Engineer: Which surface of the target does the binder cover?

Analyst: A patch of helices and neighboring loops, mixing charged and nonpolar side chains, on the omega subunit of DNA-directed RNA polymerase from Nautilia profundicola. All structures and binding effects here come from computation rather than measurement.

Engineer: The target sequence is: MRIEQINARALEKVNYDRYLLSQAIAKRVNELINGAKPLIELPKPNMQLTEIATLEIAEGLVKVKEV

The starting nanobody, numbered sequentially rather than by an antibody scheme, is: QVQLVESGGGLVQAGGSLRLSCAVSGRTLSVVFVGWFRQAPGKEREFVAGIRLLTGRTYVADSAKGRFTISRDNAKNSVYLQMDSLKPEDTALYYCAAMKNGPEDRLRRVDGYDYWGQGTQVTVSS

Here is the predicted structure of the unmutated complex.
């Protein structure tokens, strides 16, 4: 699993808006800190929460708000 | 905006092998999961195998476990279905399909897929 490919797909999901992606990751990380479960089976142990959030966005599992 | 083209189908004797290919083109970064389905005459389209393009996790229907292997080559935007120990019951039109959003509960369902190929015929003779 290559981080560059995850990031590329996550950017695609937000129409290449890096600010929106950053906001979506931060919001999802906060949800995970507060006890939300990952939306996908994690492919490796000890993933950082930002990695989990980015993967979930890349897989199209997180609704991203337009601002 | 995504096109899928299957290849590799054909006629094979029972016990033989075939390798199907699915070439994905267009907005390839928008798709996250590729699945293979098959449809025999008079039957509904059924899930055979699928793969998450980012993680490489594979899913295989019970009827194909131990005989079929799915793999990917992200550099070539291609997914492969290796079919070994083929039986006459495997005779069907095989489709590849792709999802933009890949929740676990839709991976085996026809209505979970956004894009479909035209299909490639696999015929297994006894």
């Amino acid at each position: 699993m290559r981080i560059e490919q995850i990031n590329a797909r996550a950017l695609e999901k937000v129409n290449y808006d890096r600010y929106l992606l950053s906001q979506a990751i931060a919001k999802r990380v906060n949800e995970l800190i507060n006890g939300a479960k990952p939306l996908i089976e994690l492919p490796k142990p000890n993933m950082q929460l930002t990695e989990i959030a980015t993967l979930e966005i890349a897989e199209g599992l997180v609704k991203v708000k337009e601002v | 905006q995504v096109q899928l083209v299957e290849s590799g189908g054909g006629l094979v004797q029972a016990g033989g092998s075939l390798r199907l290919s699915c070439a994905v083109s267009g907005r390839t970064l928008s798709v996250v999961f590729v699945g293979w389905f098959r449809q025999a005459p008079g039957k509904e389209r059924e899930f055979v195998a699928g793969i998450r393009l980012l993680t490489g996790r594979t899913y295989v229907a019970d009827s194909a476990k131990g005989r079929f292997t799915i793999s990917r080559d992200n550099a070539k935007n291609s997914v492969y279905l290796q079919m070994d120990s083929l039986k006459p019951e495997d005779t069907a039109l095989y489709y590849c399909a792709a999802m933009k959003n890949g929740p676990e509960d839709r991976l085996r369902r026809v209505d979970g897929y956004d894009y479909w190929g035209q299909g490639t015929q696999v015929t297994v003779s006894s």

How does it sit?

Analyst: Its CDR1 loop lies along the target helix bearing Arg9, Glu12 and Lys13. CDR2 reaches the target's Ile6, Ile40, Glu41, Leu55 and Glu59, while CDR3 meets target Lys13 and the stretch from Glu59 to Leu61.

Engineer: Taking mutations as binder changes, each compared with the running best, what does L29S/R52M do?

Analyst: It is computed to be strongly unfavorable, with no reliable pose. In CDR1, Leu29 lies against target Ala8, Arg9 and Glu12; in CDR2, Arg52 touches target Ile40 and forms a salt bridge with Glu59. Serine gives up bulk and methionine gives up charge, so either could be responsible.

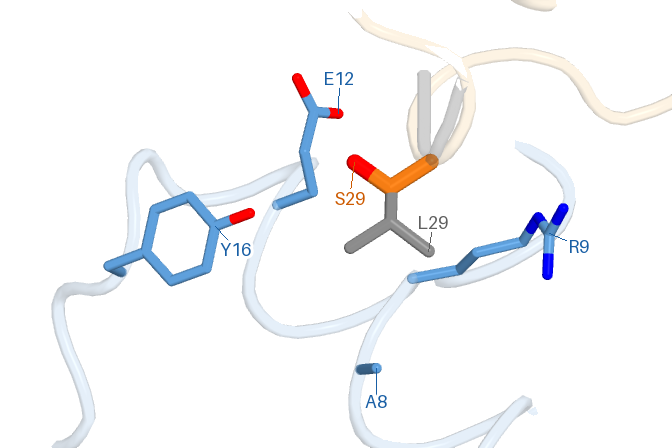
L29S overlaid on the earlier pose near target Arg9 and Glu12, with the old side chain gray, the new one orange and target residues blue. Here and below, any dashes link polar atoms that lie close in one sampled model; a bond that most other predictions lack is treated as absent in the text.

Engineer: And G102H?

Analyst: This CDR3 mutation is computed to be highly unfavorable. Gly102 makes a backbone-to-backbone hydrogen bond with target Glu59, whereas the mutant finds no dependable placement. Such a close approach probably needs glycine's small size or flexibility.

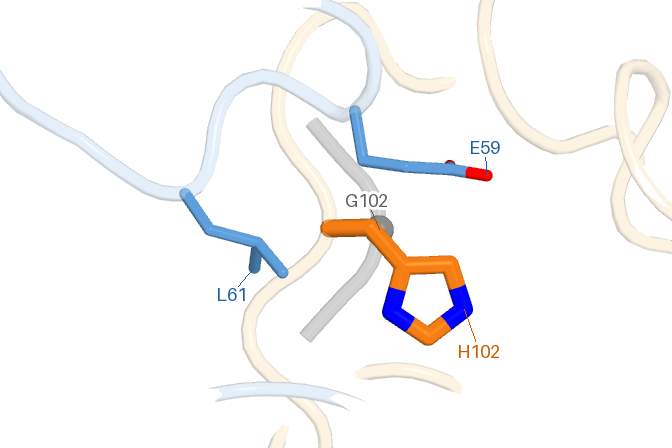
G102H beside target Glu59 and Leu61.

Engineer: What about V32K/G102M?

Analyst: The pair is computed to be very unfavorable, and its pose is uncertain. CDR1's Val32 rests on target Glu59. Lysine might seem a match for that acid, but any benefit could be masked by replacing Gly102 again.

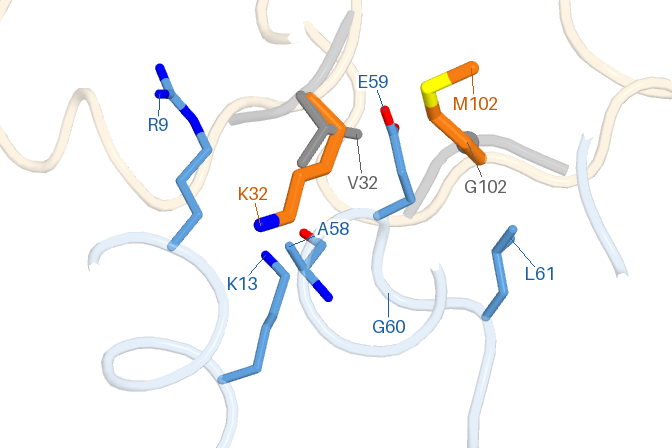
V32K/G102M overlaid on the earlier pose near target Glu59, Gly60 and Leu61.

Engineer: How does L29S/L107F fare?

Analyst: It is computed to be strongly unfavorable, without a trustworthy pose. CDR3's Leu107 has no persistent target contact, so suspicion falls on losing Leu29's packing against the helix, though phenylalanine could also disturb its own loop.

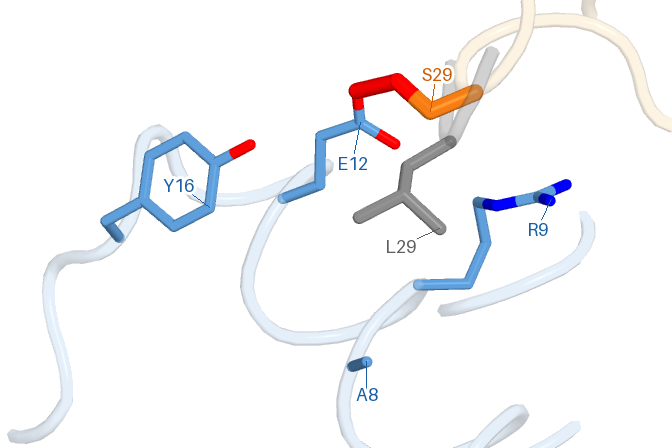
L29S near target Ala8, Arg9 and Glu12.

Engineer: And L29R/S30T?

Analyst: These mutations are computed to be highly unfavorable, leaving the binding mode unresolved. Arginine puts positive charge near target Arg9, and threonine adds a branch where Ser30 makes a backbone hydrogen bond to target Lys13. Either might unsettle CDR1.

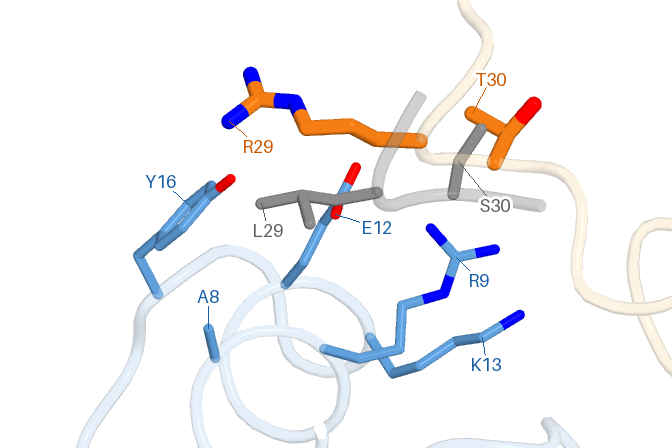
L29R/S30T near target Arg9, Glu12 and Lys13.

Engineer: What happens with R57H/E104I?

Analyst: It is computed to be favorable and becomes the running best. In CDR2, Arg57's salt bridge with target Glu41 gives way to histidine packing. In CDR3, Glu104 has no lasting contact, but Ile104 settles against target Ile40 and Glu41. Binder Tyr59 also gains a hydrogen bond to Glu41, and Leu54 reaches target Leu55. Replacing an acid near Glu41 with a nonpolar group plausibly helps, though neither mutation is isolated.

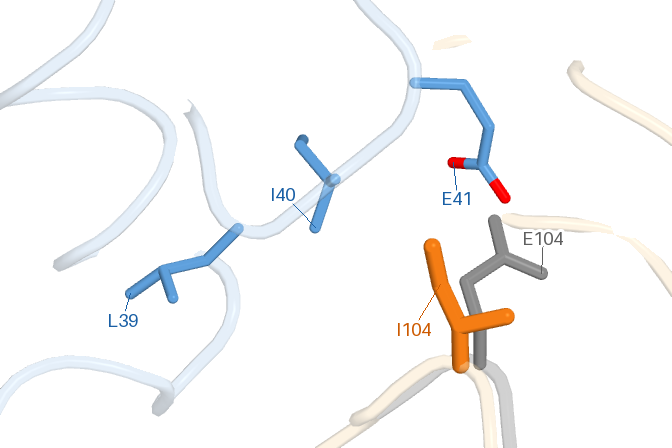
E104I beside target Leu39, Ile40 and Glu41.

Engineer: From there, L29F/L53V?

Analyst: This mutant is computed to be unfavorable. Phe29 keeps touching target Glu12 but trades packing on Arg9 for a backbone hydrogen bond. CDR2's position 53 only grazes Arg9 either way. Binder Arg27 loses its salt bridge to Glu12, and Arg52 and Leu54 lose some packing, so the larger ring may shift the loops.

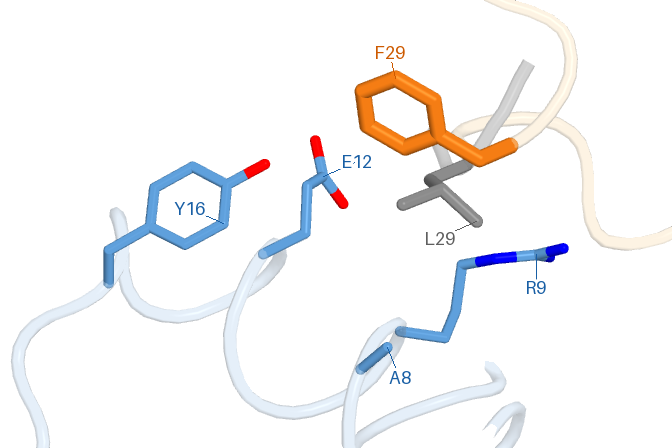
L29F near target Arg9, Glu12 and Tyr16.

Engineer: What about L54S/H57K?

Analyst: It is computed to be very unfavorable, and no convincing pose emerges. CDR2's Leu54 nestles among target Gln5, Ile6, Arg9 and Leu55, a site serine probably cannot fill. His57's packing on target Glu41 is also at stake.

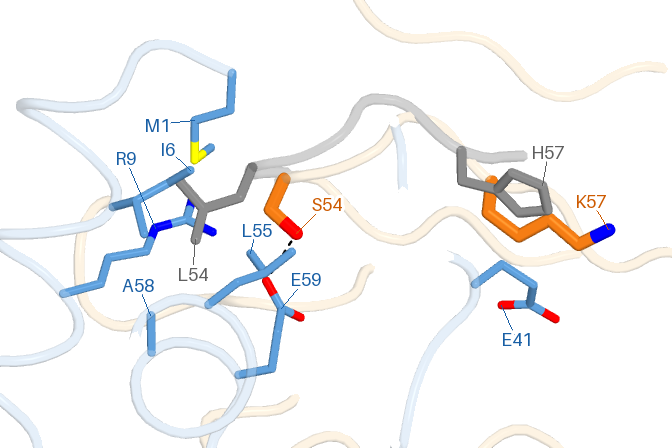
L54S/H57K with target Ile6, Arg9, Glu41 and Leu55.

Engineer: And L54Q/Y59K?

Analyst: That combination is computed to be strongly unfavorable, with no settled placement. Glutamine brings a polar amide into Leu54's largely nonpolar site, while lysine removes the CDR2 tyrosine that packs against and hydrogen-bonds to target Glu41. Both could cost something.

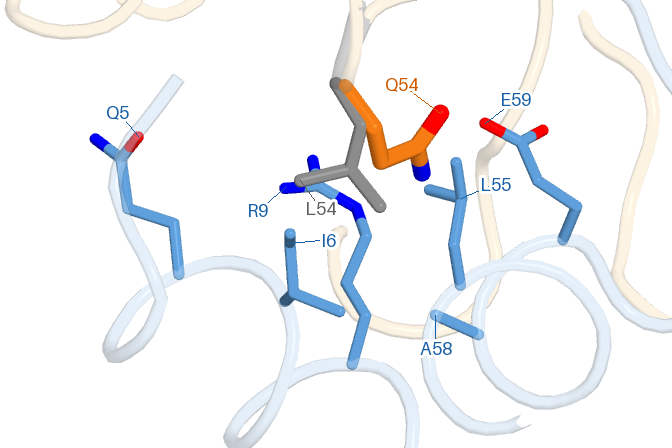
L54Q overlaid on the earlier pose near target Ile6, Arg9 and Leu55.

Engineer: What does L54R do alone?

Analyst: By itself it is computed to be highly unfavorable, and the pose becomes unreliable. Leu54's contacts with target Ile6 and Leu55 suggest why: like serine and glutamine, arginine is probably too polar here.

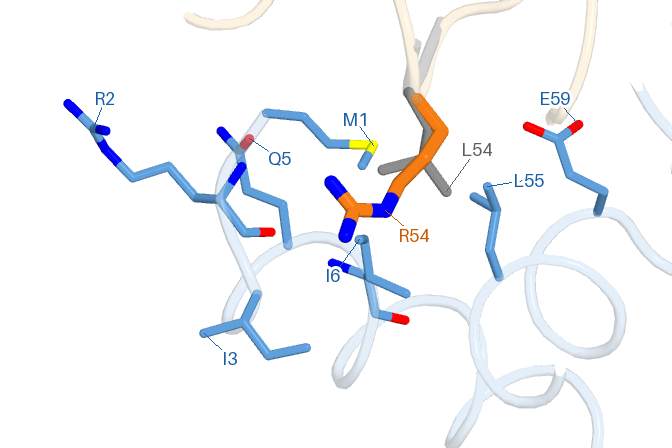
L54R overlaid on the earlier pose near target Ile6, Leu55 and Glu59.

Engineer: How about L29K/R52F?

Analyst: It is computed to be very unfavorable, lacking a credible pose. In the running best, Arg52 bridges to both Glu41 and Glu59 of the target, which phenylalanine cannot do. Lys29 also brings charge near target Arg9, so the cause is ambiguous.

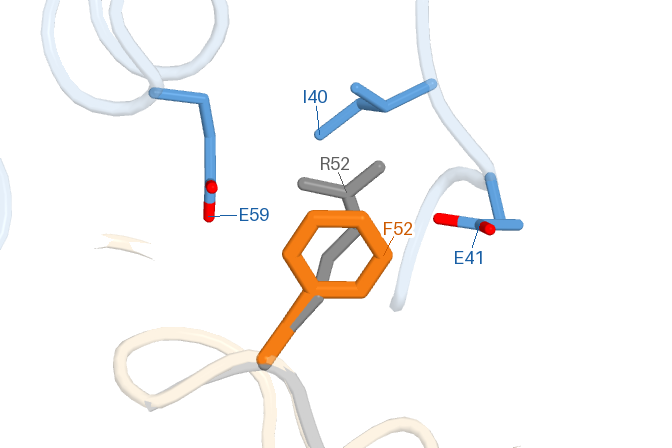
R52F overlaid on the earlier pose near target Ile40, Glu41 and Glu59.

Engineer: And N101S?

Analyst: This mutation is computed to be favorable and joins R57H/E104I in the running best. CDR3's Asn101 simply rests on target Gly60; serine keeps that contact and adds a hydrogen bond to its backbone. The shorter side chain seems to place a polar group at a better distance.

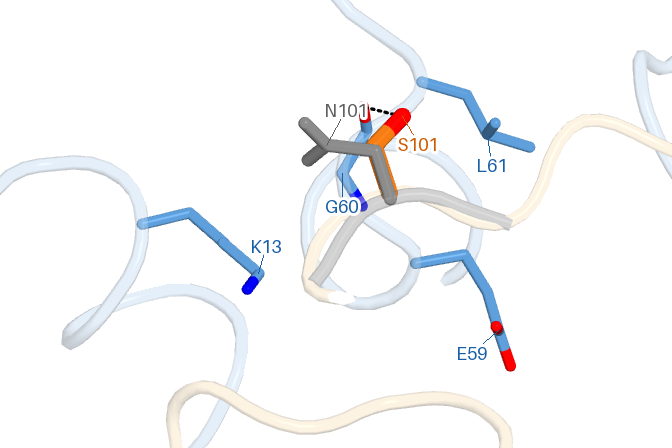
N101S beside target Glu59, Gly60 and Leu61.

Engineer: What comes of L29I/L53D?

Analyst: The mutant is computed to be unfavorable, even though Asp53 turns a glancing contact with target Arg9 into a salt bridge. Ile29 keeps packing on Glu12 but leaves Arg9. Binder Thr55 exchanges target Leu55 for Met1, and Arg52 gains packing on Glu41 as Ile104 loses it. The bridge may not repay the cost of stripping water from aspartate, but the mutations cannot be separated.

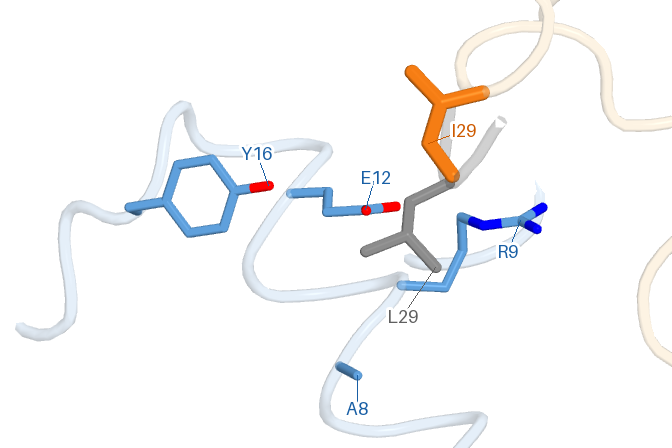
L29I near target Ala8, Arg9 and Glu12.

Engineer: And L29S/H57K?

Analyst: It is computed to be strongly unfavorable. Ser29 offers target Glu12 a hydrogen bond in place of leucine's packing on Arg9 and Glu12, and Lys57 fails to hold histidine's contact with target Glu41. One polar bond apparently cannot make up for the lost packing.

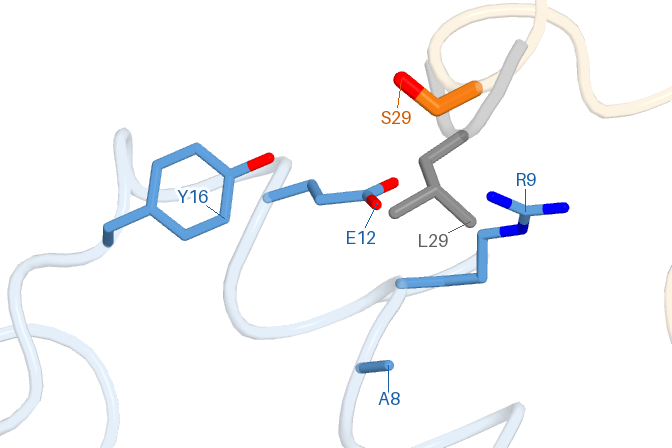
L29S beside target Arg9 and Glu12.

Engineer: What about L29D/T55D?

Analyst: Together they are computed to be highly unfavorable, with no clear binding mode. Asp29 puts an acid near target Glu12, and Asp55 replaces a CDR2 threonine lying against nonpolar target Pro43 and Leu55. Both look chemically mismatched.

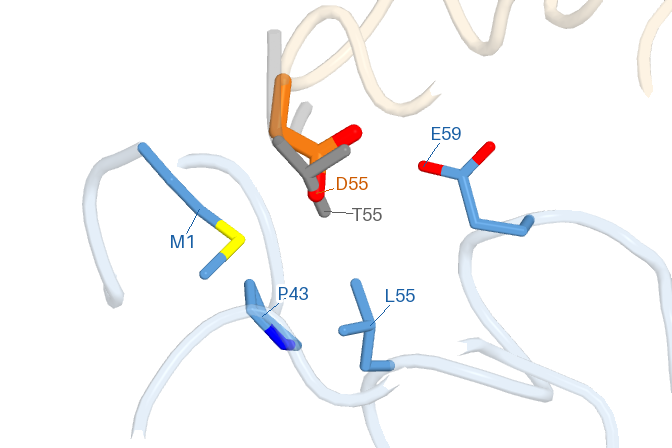
T55D near target Pro43, Leu55 and Glu59.

Engineer: How does R52T fare?

Analyst: This single mutation is computed to be very unfavorable and leaves the pose in doubt. Threonine lacks the reach and charge that let Arg52 cover target Ile40 and pair with Glu41 and Glu59. The methionine and phenylalanine mutants also fit a need for that charge.

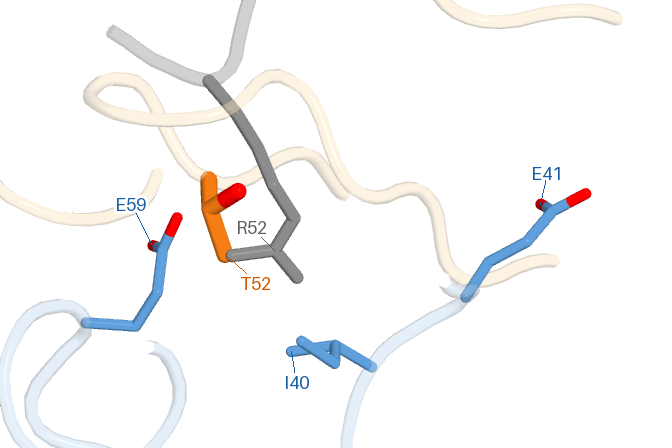
R52T near target Ile40, Glu41 and Glu59.

Engineer: And T55Y?

Analyst: It is computed to be strongly unfavorable. Yet tyrosine retains threonine's packing on target Pro43 and Leu55, adds Met1 and hydrogen-bonds to Glu41's backbone. The contacts do not explain the result.

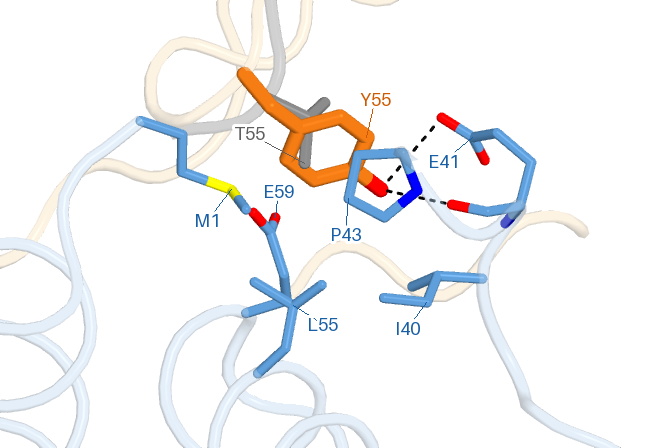
T55Y among target Met1, Glu41, Pro43 and Leu55.

Engineer: What does L54I/K100N do?

Analyst: It is computed to be about neutral, so the running best stays. Ile54 keeps target Ile6 and Arg9, leaves Gln5 and adds Met1, Leu55, Ala58 and Glu59. In CDR3, Asn100 preserves lysine's backbone hydrogen bond to target Lys13, while Ile104 loses target Ile40. Gains and losses may cancel.

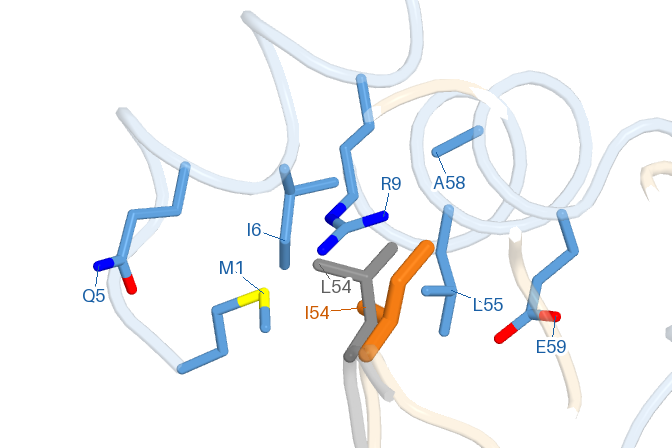
L54I among target Ile6, Arg9, Leu55 and Ala58.

Engineer: And L29I/L54I?

Analyst: This pair is computed to be favorable and is carried forward. Ile29 retains packing on target Arg9 and Glu12 and adds a backbone hydrogen bond to Arg9. Ile54 again spreads from target Ile6 and Arg9 to Met1, Leu55, Ala58 and Glu59, although Ile104 loses Glu41. Branching nearer the backbone may improve the fit while preserving nonpolar bulk, but neither isoleucine appears alone, so neither gets sole credit.

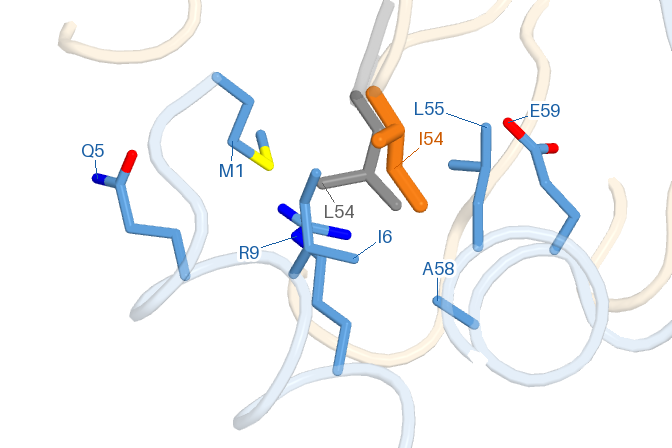
L54I with target Met1, Ile6, Leu55 and Glu59.

Engineer: Which design is best overall?

Analyst: L29I/L54I/R57H/N101S/E104I, computed to be much more favorable than the start, with a confidently predicted interface. Its sequence is: QVQLVESGGGLVQAGGSLRLSCAVSGRTISVVFVGWFRQAPGKEREFVAGIRLITGHTYVADSAKGRFTISRDNAKNSVYLQMDSLKPEDTALYYCAAMKSGPIDRLRRVDGYDYWGQGTQVTVSS

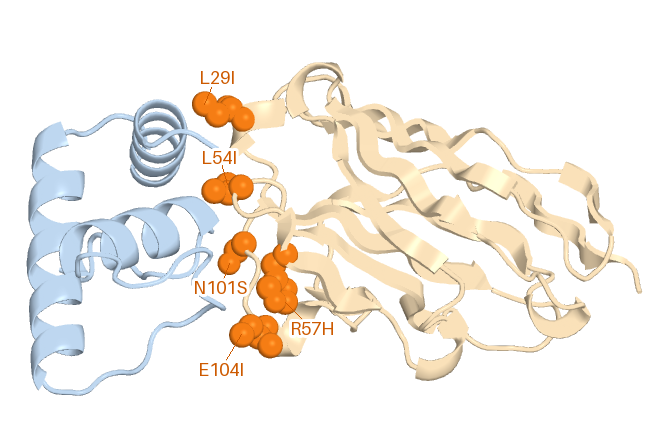
The final complex, with the target pale blue, the binder pale orange and side chains that differ from the start as orange spheres.

Engineer: So what does this target want from a binder?

Analyst: The predictions favor medium-sized aliphatic side chains at binder position 29, against target Arg9 and Glu12, and at 54, against target Ile6 and Leu55. They favor Arg52 facing target Glu59, compact Thr55 on target Pro43 and Leu55, Ser101 bonding to target Gly60's backbone, and Gly102 close to Glu59. His57 and Ile104 are favored as a pair, though Ile104 has no steady contact in the final model.

They disfavor replacing Arg52 or Gly102, putting tyrosine at 55, and placing polar or charged groups at 29 or 54, with the evidence at 29 coming only from double mutants. An extra salt bridge or hydrogen bond does not by itself ensure better predicted binding.